# An antibody Fv against Lsai_1036

The starting design was an antibody Fv set against a short helix and the neighbouring loops of Lsai_1036, a UPF0125 protein from Legionellaceae. All structures and binding outcomes here were predicted by computer, not measured.

Target sequence: MIKVEVVYVPVTKAVVHRALDLKPGATVSDALHASEIYEIHPETRGYSVGIFSKQVSLAHVLKEGDRIEIYRPLILDPKESRRKKANVLSEKNKI

Starting design: VH: QVQLKESGPGLVAPSQSLSITCTVSGFSLTDYAVHWVRQPPGKGLEWLGVINDDETKKYNSALMSRLSINRDNSKSQVFLKLNSLQTDDTAIYYCARSEIWIIIPLDYWGQGTLVTVSA VL: DIQMTQSPASLSASVGETVTITCRASENIYDRLAWYQHKQGKSPQLLVYNAKNLAEGVPSRFSGSGSGTQFSLKINSLQPEDFGSYYCQHDFAGRWTFGGGTKLEIK

Modelled complex:
Amino acid sequence: MIKVEVVYVPVTKAVVHRALDLKPGATVSDALHASEIYEIHPETRGYSVGIFSKQVSLAHVLKEGDRIEIYRPLILDPKESRRKKANVLSEKNKI
Amino acid sequence: QVQLKESGPGLVAPSQSLSITCTVSGFSLTDYAVHWVRQPPGKGLEWLGVINDDETKKYNSALMSRLSINRDNSKSQVFLKLNSLQTDDTAIYYCARSEIWIIIPLDYWGQGTLVTVSA
Amino acid sequence: DIQMTQSPASLSASVGETVTITCRASENIYDRLAWYQHKQGKSPQLLVYNAKNLAEGVPSRFSGSGSGTQFSLKINSLQPEDFGSYYCQHDFAGRWTFGGGTKLEIK
Repeated sequence: MIKVEVVYVPVTKAVVHRALDLKPGATVSDALHASEIYEIHPETRGYSVGIFSKQVSLAHVLKEGDRIEIYRPLILDPKESRRKKANVLSEKNKI
Repeated sequence: QVQLKESGPGLVAPSQSLSITCTVSGFSLTDYAVHWVRQPPGKGLEWLGVINDDETKKYNSALMSRLSINRDNSKSQVFLKLNSLQTDDTAIYYCARSEIWIIIPLDYWGQGTLVTVSA
Repeated sequence: DIQMTQSPASLSASVGETVTITCRASENIYDRLAWYQHKQGKSPQLLVYNAKNLAEGVPSRFSGSGSGTQFSLKINSLQPEDFGSYYCQHDFAGRWTFGGGTKLEIK
């Protein structure tokens, strides 16, 4: 088992800090799901994540002691806004 | 336009090695993961392995002693190698990509290449 | 490792009927489940990801549901183009596993 942490600072709620025990070879995605962060803070789907201040993908393989930090996006990112809008239109228009 | 295309040998003898190349376009191998999947005749889909954006790899446990996946970013190519072939390695072999920043699974697939392992 | 049990293995239905295919995981996989359609002679196509999200271009008569260990793909008002095989898949520990498949035949 490897020990890792997930940390998220939401705008309006208490800091989320979850310690997890995962199987060797676990990914960032595994940790995010095991932390239940997507259930508690659905806005975090699609946020960037980092380990020790370095951005990593969700496919990144974890090591003992890794701390996964979920980053709130910059408010002034028009590409992020357009991507979310495209997803909604795809859901609405693709019948 | 995102495309993946497999190129393989067609017919290979047992005990030899299989090499298949996946050539990609419309995306960078440093931004996406590429997977290999096969389908034996009359059977279901079988995941073989993945090479991630950072070149880390995972393999199907049943095949990992015979299997390797590598890539050449400058050629936009991913390579599958399967050693010690048996007749039950006959299958259509596919490459496919996954998005790794929000994990959208195998959203684009190649058209597949049939490999027959026969004496 | 996580086993995926897909049922039924085969299914016959008429155009216009509604069918449901199920997938069971041996362990909690949260919502980390995708559905694919695979027609003979074609490449597989992604239908659903994260258990419930329709992929781009997929008709709304397809819907996914479930979480944890029990998942379903529902196809309302079957069309002739819907026959083929359907597979569920998870991605835990960076290893991806398909279910055994469901062959949907149209009467």

Numbering runs sequentially along each chain. Heavy-chain I100, W101 and I103 of CDR-H3 lay along the target's Q55–A59 loop, with I102 against target G46. Light-chain Y30, D31 and R32 of CDR-L1 faced the helix bearing target S29, D30, H33 and A34. At the margin, heavy-chain K58 hydrogen-bonded to the backbone of target G25, and light-chain E27 formed a salt bridge with target K23.

## CDR-H2 and the helix-facing loops

The first variant carried heavy-chain D54E, at a CDR-H2 position with no steady target contact. It was predicted to bind far more loosely. The complex could not be modelled with confidence, leaving the cost of the longer side chain unexplained.

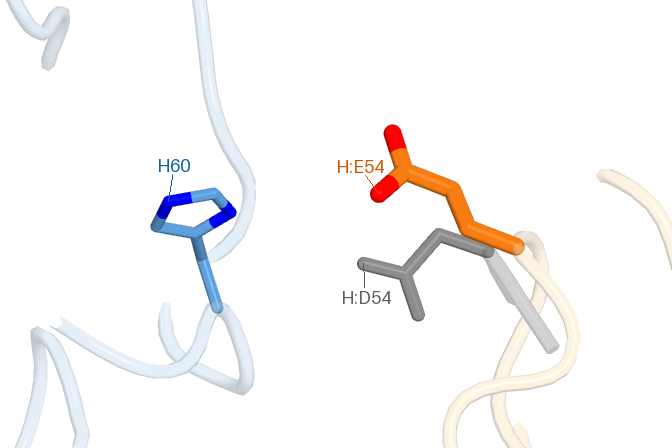
Heavy-chain D54E near target H60, with the variant laid onto the earlier pose; the old side chain is gray, the new one orange and target residues blue. Each close-up shows one of several predicted models, with close polar atoms joined by dashes; the text follows the consensus of the predictions, so the two can differ.

Light-chain R32M replaced an arginine that hydrogen-bonded to target S29, packed against D30 and H33, and formed a salt bridge with D30. The change was a heavy loser for predicted binding. No reliable pose emerged, probably because methionine offers length without arginine's charge or hydrogen-bond donors.

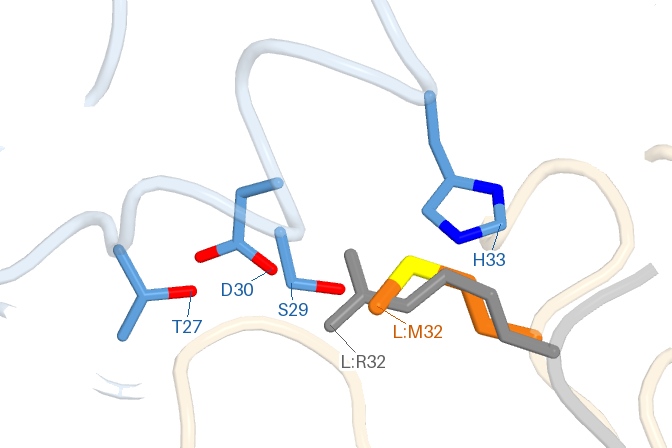
Light-chain R32M with target T27, S29, D30 and H33.

Heavy-chain N52R altered a residue that only grazed target A59. Computationally, this variant compared very unfavorably with the working design. Its placement was uncertain, though a long, charged side chain may have been hard to fit beside the loop.

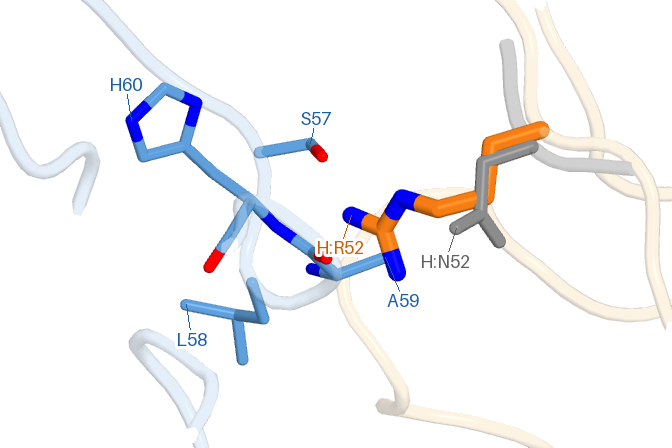
Heavy-chain N52R near target S57, L58, A59 and H60, with the variant laid onto the earlier pose.

Light-chain G94A added a methyl group where CDR-L3 brushed target T27 and D30. Predicted binding was looser. The model settled on no dependable pose; the loop may have needed glycine's small size or backbone freedom.

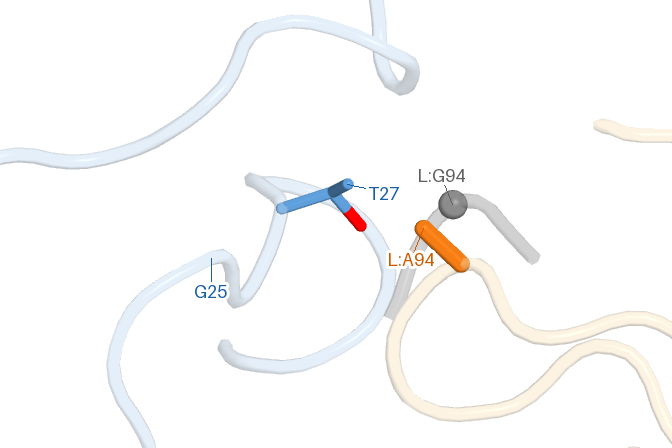
Light-chain G94A with target G25 and T27.

Light-chain D31S shortened an aspartate that hydrogen-bonded to target H33 and paired with target R45. It counted as a large loss for modelled binding. No convincing complex formed, plausibly because neutral serine could not replace the salt bridge.

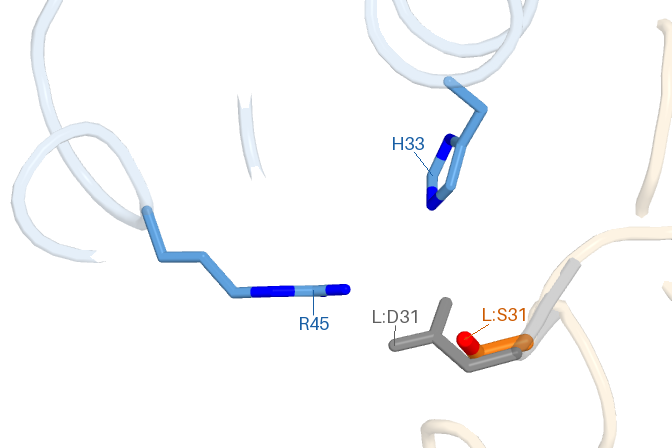
Light-chain D31S near target H33 and R45, with the variant laid onto the earlier pose.

## CDR-L3 and CDR-H3

Light-chain A93G removed the methyl group from a residue whose backbone hydrogen-bonded to target D30. In the computation, the variant bound far more favorably, and it became the working design. The hydrogen bond survived and the pose shifted. Since that bond needed no side chain, glycine may have let the loop settle more comfortably against the helix.

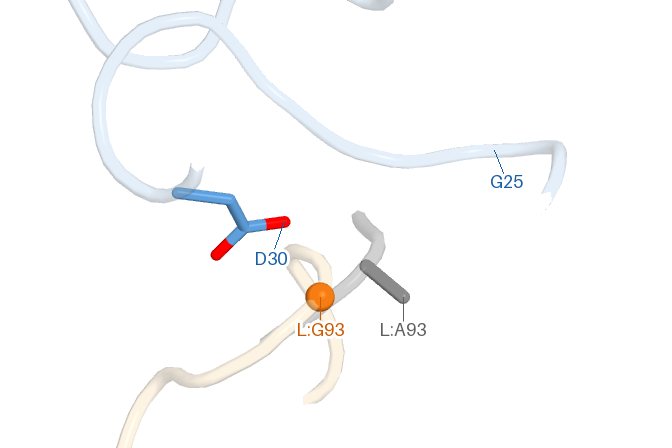
Light-chain A93G with target G25 and D30.

Heavy-chain I103T put a smaller, polar residue where isoleucine packed against target L58. Binding was predicted to be much looser. The pose moved, and threonine only skimmed target H33. Heavy-chain I100 lost its backbone hydrogen bond to L58, W101 left target V56, and K58 released target G25. New packing of heavy-chain I100 on L58, and of light-chain Y30 and F92 on target L22 and K23 respectively, apparently did not compensate.

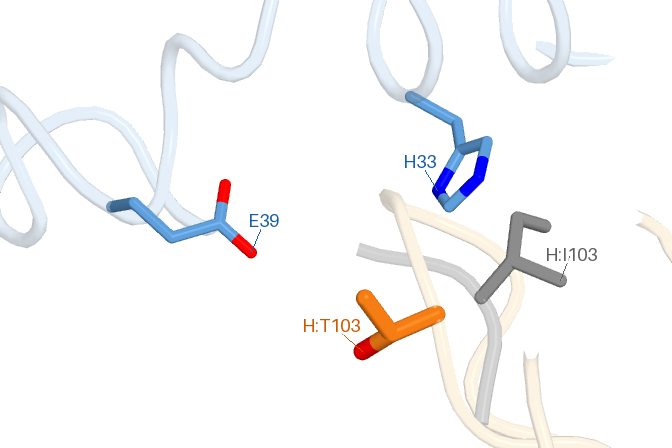
Heavy-chain I103T with target H33 and E39, the old binder laid onto the new pose.

Light-chain F92M exchanged an aromatic ring, in slight contact with target D30, for a flexible chain. It was a winner for predicted binding and joined A93G in the working design. The pose shifted, but methionine touched D30 just as lightly, so its contacts did not explain the gain.

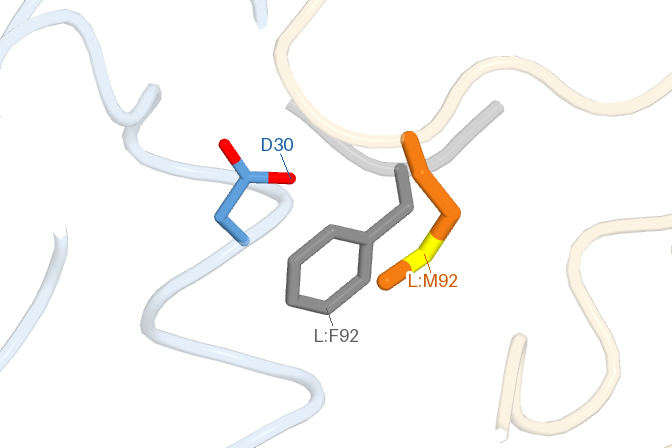
Light-chain F92M with target D30.

## The helix face and the loop at H60

Light-chain R32L replaced the arginine, which now packed against target S29 as well as D30 and H33 and retained its hydrogen bond and salt bridge. The variant's computed binding fell far below that of the working design. In a shifted pose, leucine kept only the packing on H33. Light-chain E27 regained its salt bridge to target K23, which seemed a poor substitute for the polar bonds at the helix.

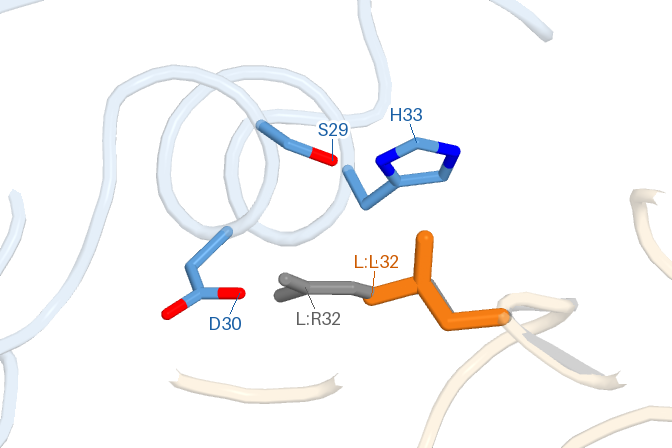
Light-chain R32L with target S29, D30 and H33, the old binder laid onto the new pose.

Heavy-chain D54E was tried again, now that the aspartate lay in light contact with target H60. The prediction was for looser binding. Glutamate hydrogen-bonded to H60 and packed against it, while heavy-chain N52 bonded to the backbone of target A59 and T56 met target V61. However, heavy-chain I102 lost target G46 and light-chain Y30 lost target A34. Gains at this edge may have come at the expense of packing elsewhere.

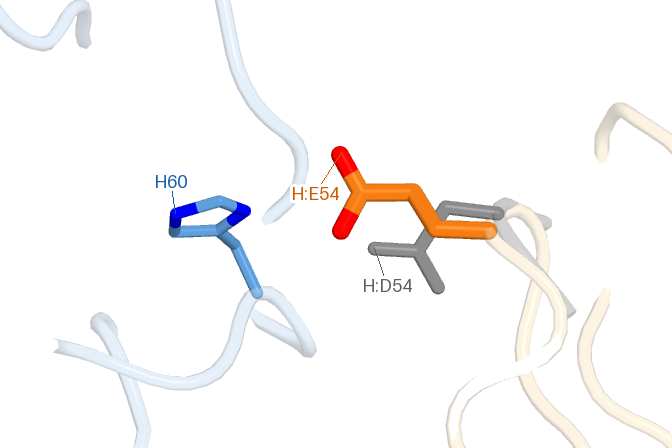
Heavy-chain D54E with target H60.

Light-chain R32M also returned, again removing the arginine bonded to target S29 and D30. It was a large setback for predicted binding. The pose shifted and the light-chain E27 bridge to target K23 reappeared. Methionine packed against D30 and H33 but made neither polar bond. Together with leucine, it suggested that hydrophobic contact alone could not satisfy this site.

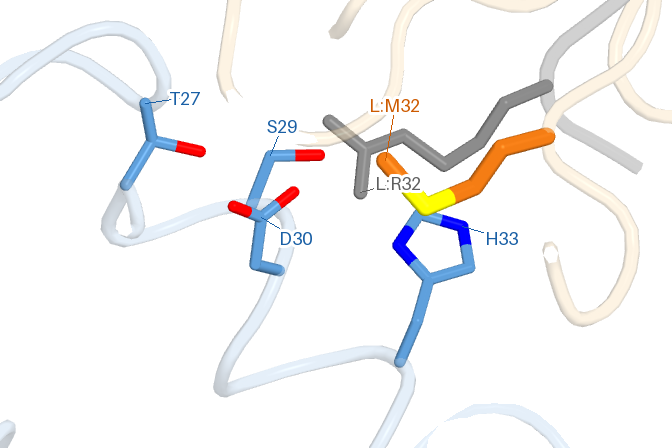
Light-chain R32M with target T27, S29, D30 and H33.

## Around CDR-L2 and the S57–L58 loop

Light-chain N53D introduced a negative charge at a CDR-L2 position with no lasting target contact. Computationally, the variant bound comparably to the working design, and the change was not kept. Aspartate also stayed clear of the target, which probably explained the indifference.

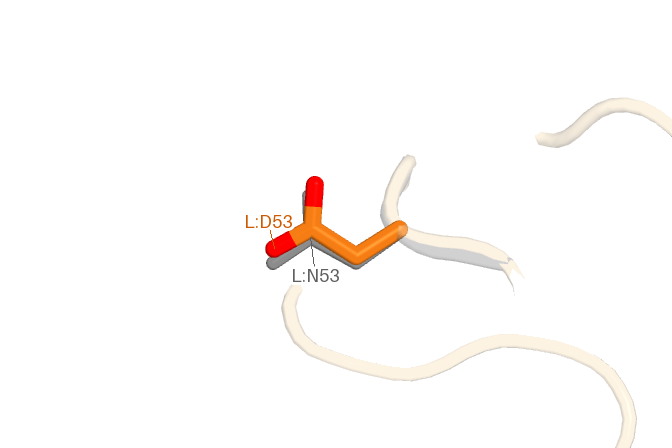
Light-chain N53D, the old binder laid onto the new pose, with no target residue close enough to be drawn.

Heavy-chain I103T was repeated with light-chain M92 in place, the isoleucine still packing against target L58. It was predicted to bind about as well as the working design and was not adopted. Threonine lightly touched target H33, R45 and L58, and this time the pose held. The earlier penalty may therefore have reflected the rearranged interface more than the loss of isoleucine's own contact.

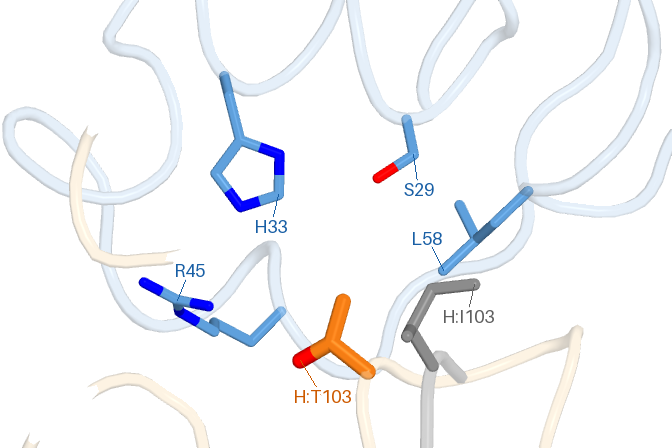
Heavy-chain I103T with target S29, H33, R45 and L58.

Heavy-chain D53N neutralized an aspartate that hydrogen-bonded to target S57. The change was neutral for modelled binding, and aspartate stayed. Asparagine merely brushed S57, suggesting that this hydrogen bond contributed little.

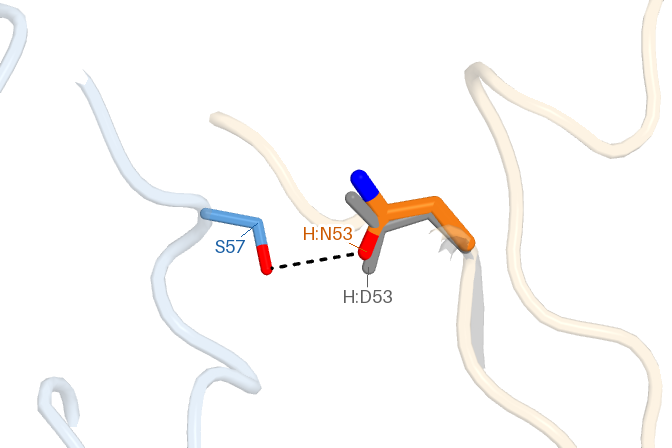
Heavy-chain D53N with target S57.

Light-chain Y49N replaced a framework tyrosine that had no steady target contact. Its computed binding compared unfavorably with the working design. Asparagine made no contact either, yet the pose shifted. Heavy-chain W101 gained packing on target K79 and R83, while heavy-chain D53 lost target S57, I102 lost G46, and light-chain D31 lost its hydrogen bond to H33. The tyrosine may have supported the binding loops from behind.

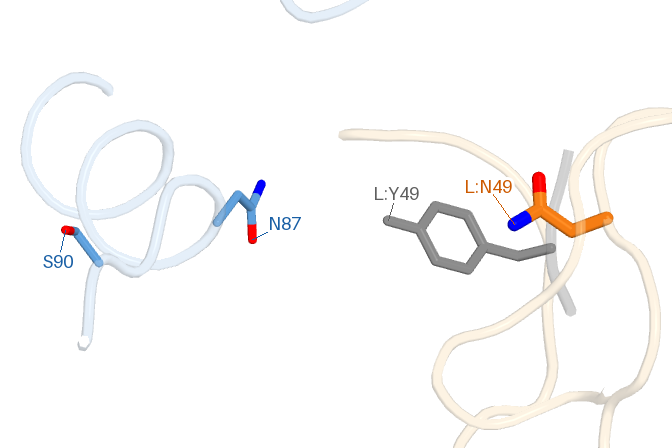
Light-chain Y49N with target N87 and S90.

## The assembled interface

The best design carried light-chain F92M+A93G. It had a confidently modelled interface and was predicted to bind far better than the start.

Final design: VH: QVQLKESGPGLVAPSQSLSITCTVSGFSLTDYAVHWVRQPPGKGLEWLGVINDDETKKYNSALMSRLSINRDNSKSQVFLKLNSLQTDDTAIYYCARSEIWIIIPLDYWGQGTLVTVSA VL: DIQMTQSPASLSASVGETVTITCRASENIYDRLAWYQHKQGKSPQLLVYNAKNLAEGVPSRFSGSGSGTQFSLKINSLQPEDFGSYYCQHDMGGRWTFGGGTKLEIK

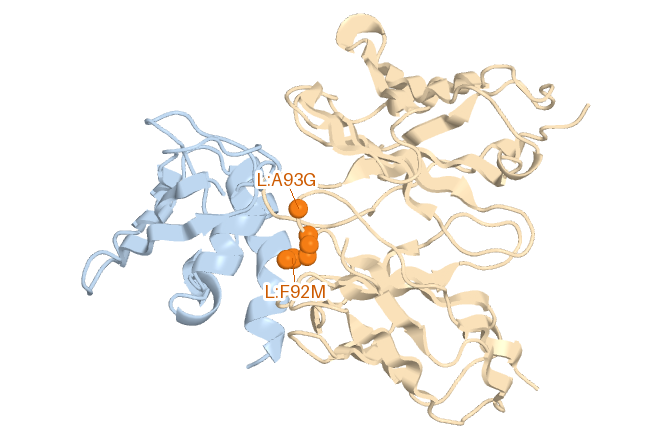
The final complex, with the target pale blue, the binder pale orange and side chains that differ from the start as orange spheres.

The predictions favored complementary charges at the target's helix: light-chain arginine at 32 for target S29 and D30, and aspartate at 31 for target H33 and R45, with Y30 packed against H33 and A34. In CDR-L3 they favored glycine at 93, bonding to D30 through its backbone, glycine at 94, and methionine over phenylalanine at 92.

The target's Q55–A59 loop and G46 were covered by hydrophobic heavy-chain I100, W101, I102 and I103, with a backbone hydrogen bond from I100 to L58. Only 103 was varied, and it tolerated threonine only in the design with light-chain M92. Heavy-chain 53 and light-chain 53 each accepted either aspartate or asparagine.

The predictions argued against removing the charge at light-chain 31 or 32, lengthening heavy-chain N52 or D54, and trading framework light-chain Y49 for asparagine. New contacts at the rim brought no predicted benefit when established ones were lost.